# Designing a minibinder for peptide methionine sulfoxide reductase

The target is peptide methionine sulfoxide reductase from Campylobacterota, an enzyme that repairs oxidized methionine. The sequence used may represent one domain of it.

Target sequence: MNDTEFYTKLLALPNGANDVRYLDKWYLLRKETLLDGKLLKVYAQELGGNDIISGNYYPTMKNGMLKPCEMSDKKVIDFVLHAKAI

The site spans several strands and neighboring loops, mixing lysines with hydrophobic and polar side chains. An 85-residue minibinder meets it mainly through its own helices 2 and 3.

Starting binder: GAYLVAQSLLRRLRSGEITPEQALSQLIDFVDENPDDPLVEPIQNLINRLGAGDRKNIEGLFRVAMRDMLERNPEEAIREIEAAQ

All structures and binding effects described here come from computation, not from experiment. Each candidate makes one or more replacements in the current lead, the best binder so far, which at first is the starting design.

## Helix 2 and the binder's outer surface

What does E82R do, given that binder E82, in helix 5, has no lasting contact with the target?

Prediction: Binding is expected to stay about the same. R82 makes no lasting contact either, which probably explains why reversing the charge matters so little. The starting design remains the current lead.

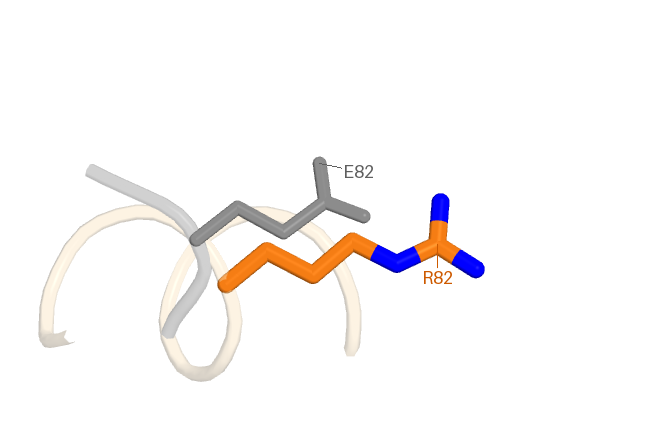
E82R, with the old side chain gray and the new one orange; target residues, blue in close-ups, are too distant to appear here. Only one of the repeated predictions is pictured each time, with dashes for its possible hydrogen bonds; a bond that most other predictions lack is treated as absent in the text.

Binder D29 forms a salt bridge with target K38, and binder V31 rests against target M61. How does D29W+V31M fare?

Prediction: This candidate is far less likely to bind, by the model, and is dropped. It has no reliable placement on the target. Tryptophan cannot keep the salt bridge, a plausible cause, although the longer methionine may contribute.

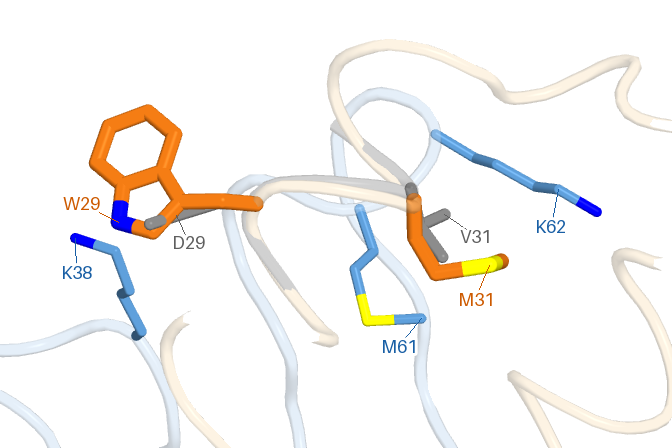
D29W+V31M beside target K38, M61 and K62.

Binder I28 nestles among target K38, Y58 and M61. What happens with its isomer, in I28L?

Prediction: The candidate is predicted to bind more weakly, so I28 stays. Its bound arrangement is uncertain. Leucine is similarly hydrophobic but branches farther from the backbone, suggesting that this patch is sensitive to shape.

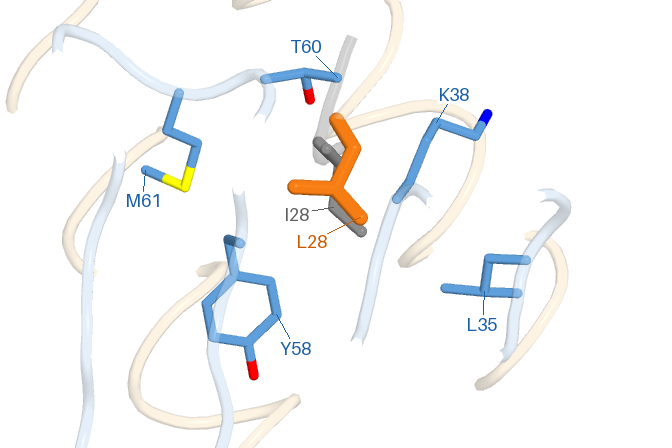
I28L among target L35, K38, Y58, T60 and M61.

What about L24I+D29K, where binder L24 lies against target L35 and binder D29 pairs with target K38?

Prediction: Much weaker binding is predicted, and neither replacement is kept. No dependable complex emerges. Lysine would put a positive charge beside K38, so repulsion is a reasonable explanation, but the effect of L24I cannot be separated out.

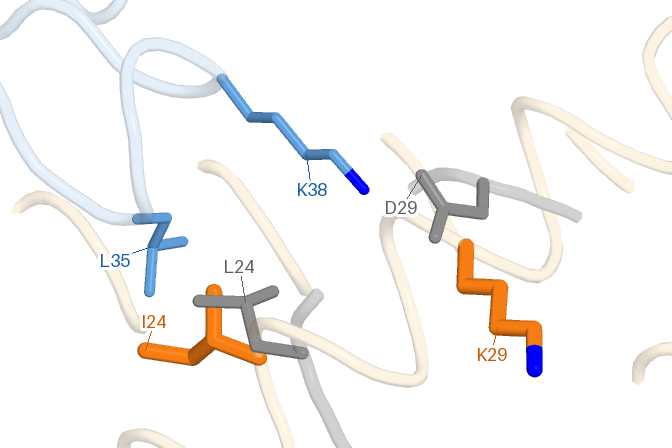
L24I+D29K with target L35 and K38.

Binder E21 only grazes target L35, while binder E59, in helix 4, has no stable target contact. What comes of E21D+E59R?

Prediction: The pair is predicted to bind more tightly and becomes the current lead. D21 now sits against L35, while R59 still has no stable partner. The shorter acid may fit this edge better, or the change in overall charge may help; the contacts do not settle which replacement matters.

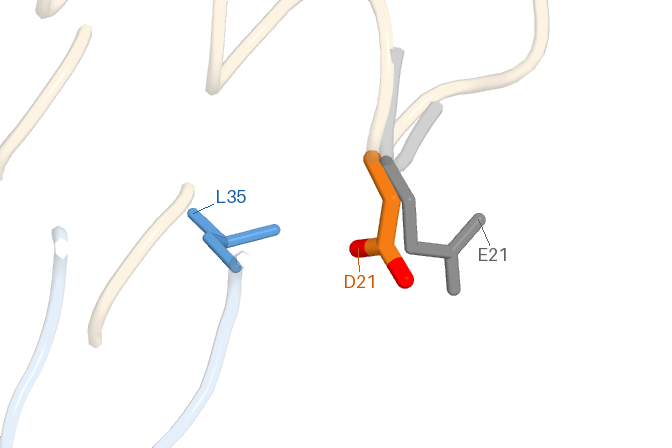
E21D next to target L35.

## Helices 2 and 3 across the strands and loops

Binder D32 leans on target T60, and the backbone of binder G51 hydrogen-bonds to target K41 and N56. What is the effect of D32T+G51W?

Prediction: By the model, this candidate is less likely to bind, and it is set aside. Its position on the target is unresolved. Glycine lets helix 3 approach the strands closely, so tryptophan may crowd them, though D32T could also play a part.

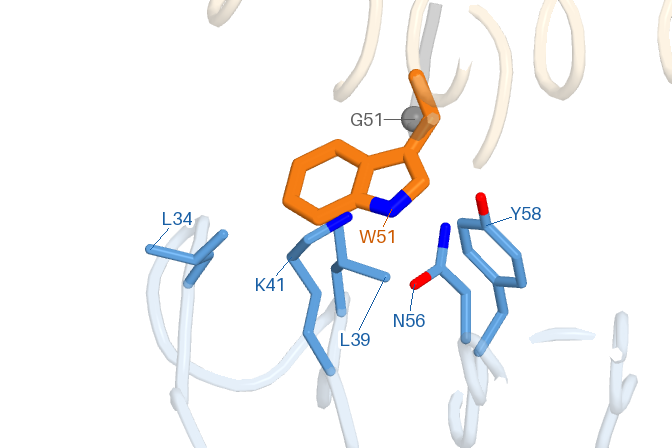
G51W laid onto the earlier design's pose, with target L34, L39, K41, N56 and Y58.

How does D32L alone affect the contact between binder D32 and target T60?

Prediction: Binding is expected to weaken, and the current lead stands. The model cannot place this candidate with confidence. Leucine offers no hydrogen-bonding group to the threonine's hydroxyl or the loop backbone, which may make it a poor neighbor.

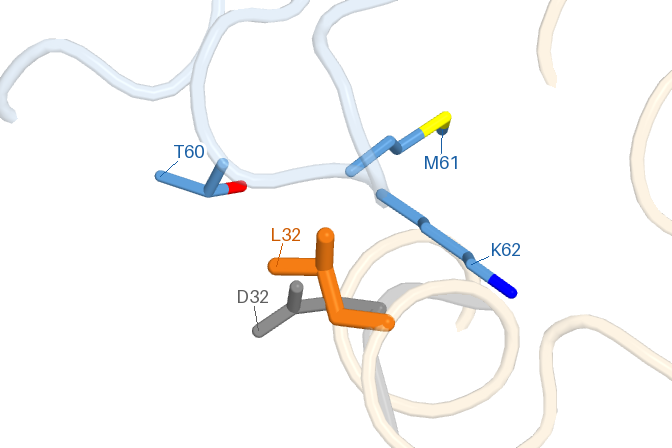
D32L overlaid on the earlier design's pose, near target T60, M61 and K62.

Binder I28 contacts target K38, Y58 and M61, whereas binder A52 just brushes target K41 and N56. What follows from I28N+A52I?

Prediction: The model makes binding far less likely, and the candidate is discarded. It finds no convincing docked arrangement. Asparagine would bring a polar amide into a largely hydrophobic contact, and isoleucine would add bulk near the strands. Either could be responsible.

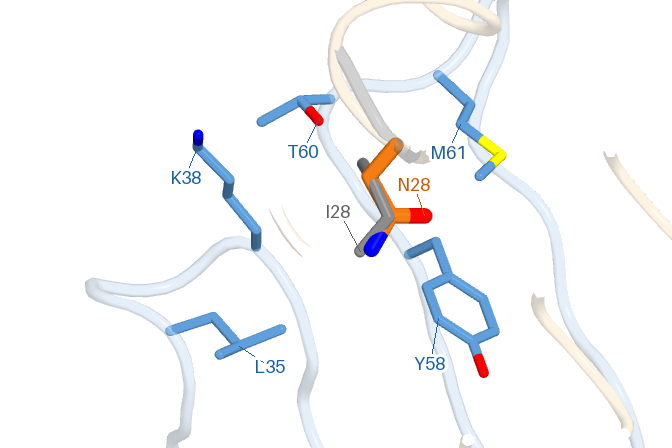
I28N superimposed on the earlier design's pose, with target L35, K38, Y58, T60 and M61.

In helix 3, binder I47 presses on target Y58 and M61, and binder G51 bonds through its backbone to target K41 and N56. What does I47L+G51L bring?

Prediction: This pair is predicted to bind far more weakly and is not retained. Without a trustworthy complex, the cause is uncertain. L47 may fit the hydrophobic patch poorly, while L51 may hold the helix away from the strands.

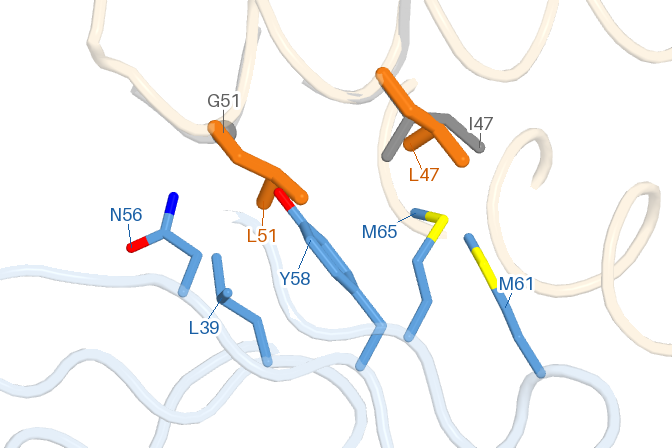
I47L+G51L laid onto the earlier design's pose, with target L39, N56, Y58, M61 and M65.

Binder P35, in a loop, touches target K62. What if it changes along with binder G51, the backbone partner of target K41 and N56, in P35D+G51S?

Prediction: The candidate is about as likely to bind, by the model, so the current lead is unchanged. D35 still touches K62. S51 keeps the backbone bond to K41, loses that to N56, and contacts target L39 and Y58. Both S51 and binder N48 hydrogen-bond to Y58. Serine appears small enough to fit, with gains and losses perhaps cancelling.

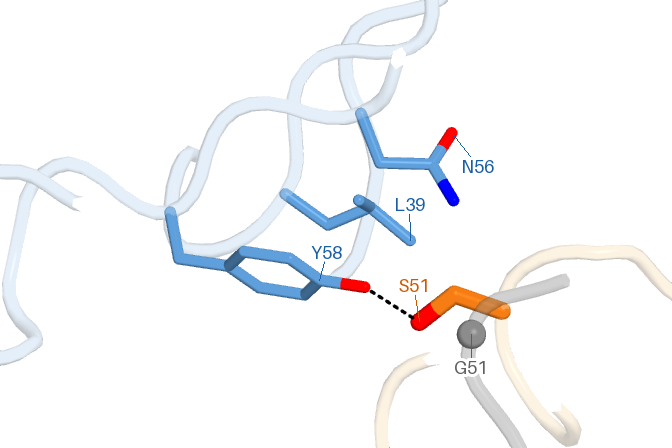
G51S beside target L39, N56 and Y58.

Binder L24 makes a hydrophobic contact with target L35. How does L24S compare?

Prediction: Little changes in predicted binding, and L24 is retained. The small, polar S24 hardly reaches L35, suggesting that this contact contributes little.

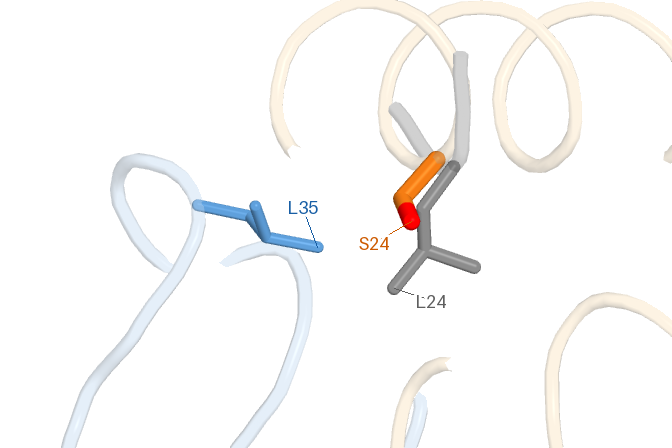
L24S next to target L35.

Binder I28 and I47 both lie against target Y58 and M61, with I28 also reaching target K38. What results from I28A+I47V?

Prediction: Far weaker binding is expected, and both isoleucines stay. The candidate has no well-defined position on the target. Both replacements remove carbon from the same patch, probably leaving it poorly filled, although their separate shares are unknown.

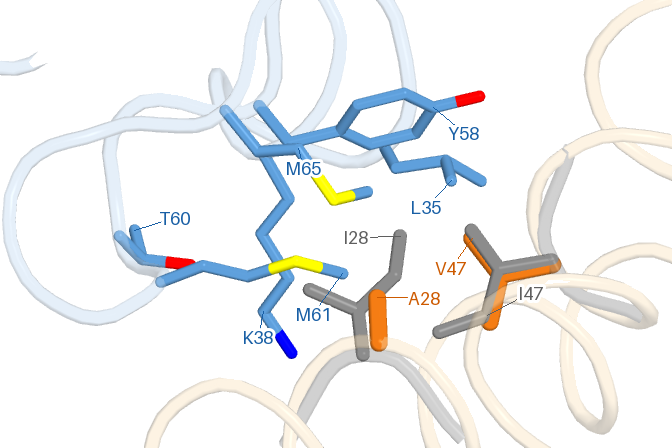
I28A+I47V overlaid on the earlier design's pose, with target L35, K38, Y58, T60, M61 and M65.

## Polar contacts at target K38 and T60

Binder S25 hydrogen-bonds to target K38. What happens with S25F?

Prediction: By the model, the candidate is much less likely to bind, and it goes no further. No reliable bound structure is found. Phenylalanine removes the hydroxyl and adds a large ring, so a lost bond, crowding or both may be to blame.

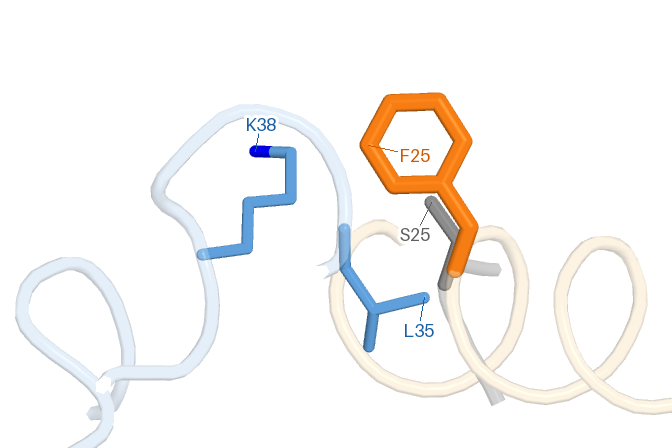
S25F near target L35 and K38.

Binder D32 still rests against target T60. What does D32S do there?

Prediction: This candidate is predicted to bind far more tightly and becomes the current lead. S32 stays against T60 and hydrogen-bonds to both its side chain and its backbone. A small hydroxyl group seems to suit this loop better than aspartate or leucine. Threonine also has a hydroxyl, but it appears only alongside G51W, so its own effect is unknown.

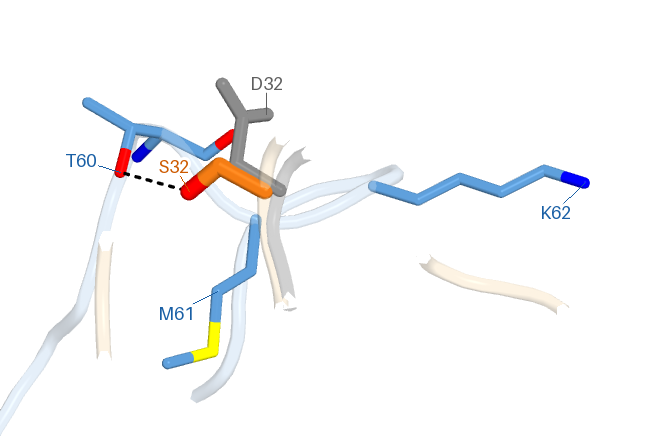
D32S with target T60, M61 and K62.

In the current lead, binder S25 bonds to target K38, while binder I47 contacts target Y58 and M61 and makes a backbone hydrogen bond to Y58. How does S25Q+I47V perform?

Prediction: Modelled binding is much weaker, so the pair is rejected. Q25 loses the hydrogen bond and only skims target L35, D36 and K38. V47 keeps both neighbors but loses its backbone bond. Glutamine may be too long to take serine's role, and valine may seat helix 3 differently.

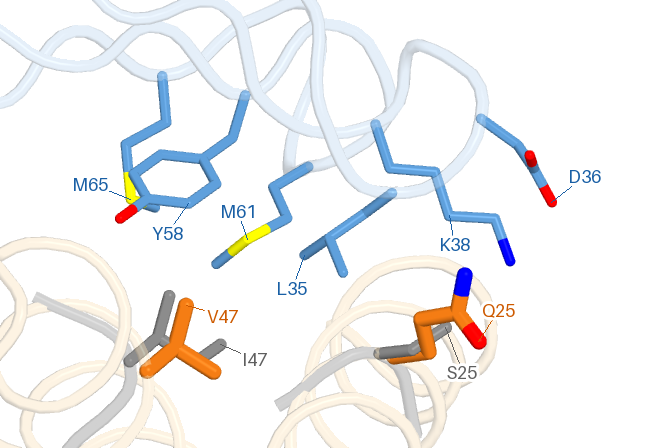
S25Q+I47V among target L35, D36, K38, Y58, M61 and M65.

## The surface around target Y58 and M61

Binder V31 touches target M61. What is the effect of introducing a charge with V31E?

Prediction: Binding is predicted to be essentially unchanged, and V31 stays. E31 still touches M61, perhaps using its carbon stem while the charged end remains in water.

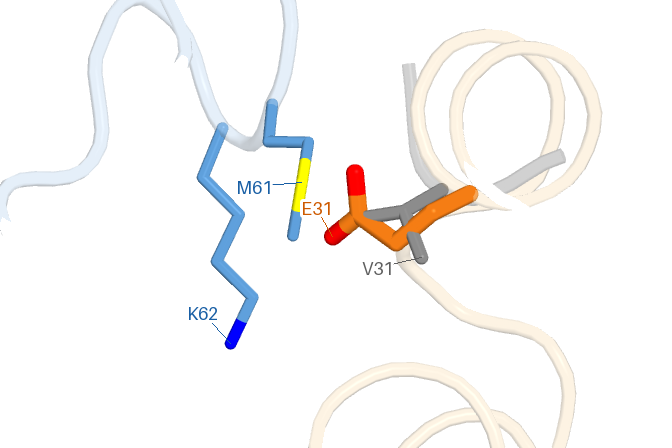
V31E beside target M61 and K62.

Binder P35 lies against target K62, and binder N48 against target K67. What comes of P35D+N48F?

Prediction: The candidate is more likely to bind, by the model, and takes over as the current lead. D35 has only a glancing contact with K62, while F48 spreads across target Y58, M61, M65 and K67. The ring plausibly extends the hydrophobic interface, but N48F is not tested alone, so the gain belongs to the pair.

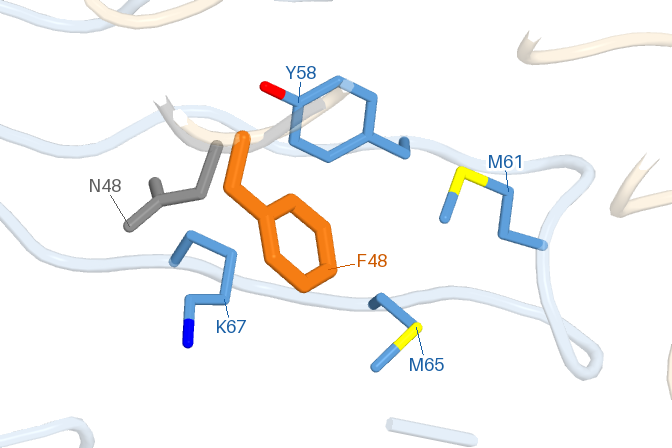
N48F with target Y58, M61, M65 and K67.

Binder I28 meets target K38, Y58 and M61, and the backbone of binder G51 bonds to target K41 and N56. How does I28L+G51V fare?

Prediction: Weaker binding is predicted, and the current lead holds. L28 keeps K38 and Y58 but loses M61. V51 touches target L39 and Y58 without either backbone bond, and binder S32 loses a hydrogen bond to target T60. The binder may have shifted on the site. The result agrees with that of I28L alone, leaving the contribution of G51V unclear.

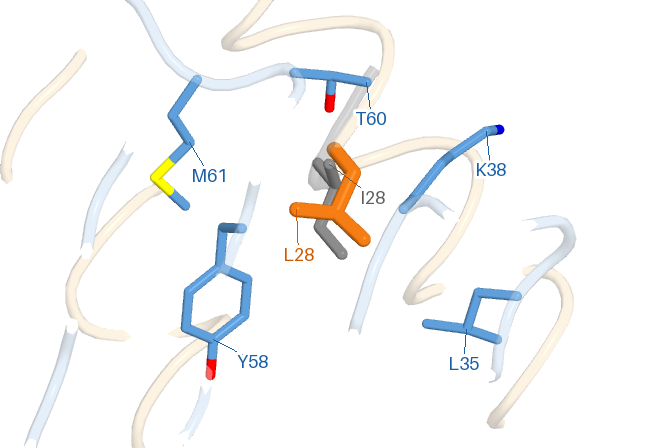
I28L surrounded by target L35, K38, Y58, T60 and M61.

## The whole interface

The best design carries E21D+D32S+P35D+N48F+E59R. It is predicted to bind far more tightly than the starting design, and its interface is modelled with confidence.

Final binder: GAYLVAQSLLRRLRSGEITPDQALSQLIDFVSENDDDPLVEPIQNLIFRLGAGDRKNIRGLFRVAMRDMLERNPEEAIREIEAAQ

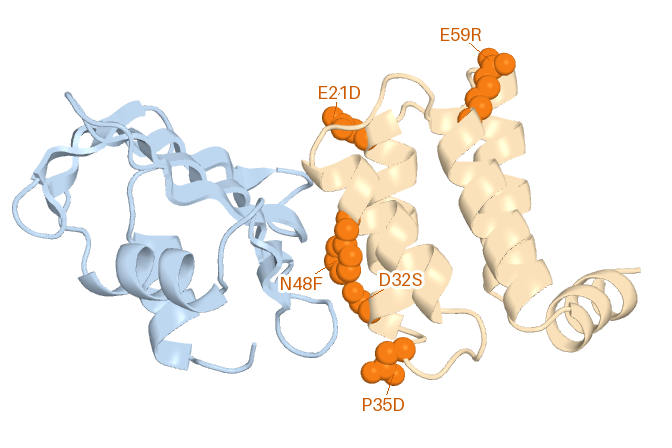
The final complex, with the target pale blue, the binder pale orange and side chains that differ from the start shown as orange spheres.

The predictions favor a closely fitted hydrophobic center over target Y58 and M61. Binder position 28 prefers isoleucine even to leucine. Isoleucine is also the safest choice at 47, although its alternatives appear only in pairs. Phenylalanine at 48, favored together with D35, extends this center to target M65.

Around it, the predictions favor short polar side chains: binder S25 and D29 for target K38, and binder S32 for target T60, the clearest gain from a single replacement. Binder position 51 seems best kept small, as glycine or perhaps serine. Positions 24, 31 and 82 tolerate the single replacements tried, and D21 with R59 helps for reasons that remain unclear.

By the model, the things to avoid are large side chains at binder positions 25 and 51, leucine at 32, loss of the acid at 29, and smaller or differently branched residues at 28 and 47. The warnings for 29, 47 and 51 are less certain because they rest on paired replacements.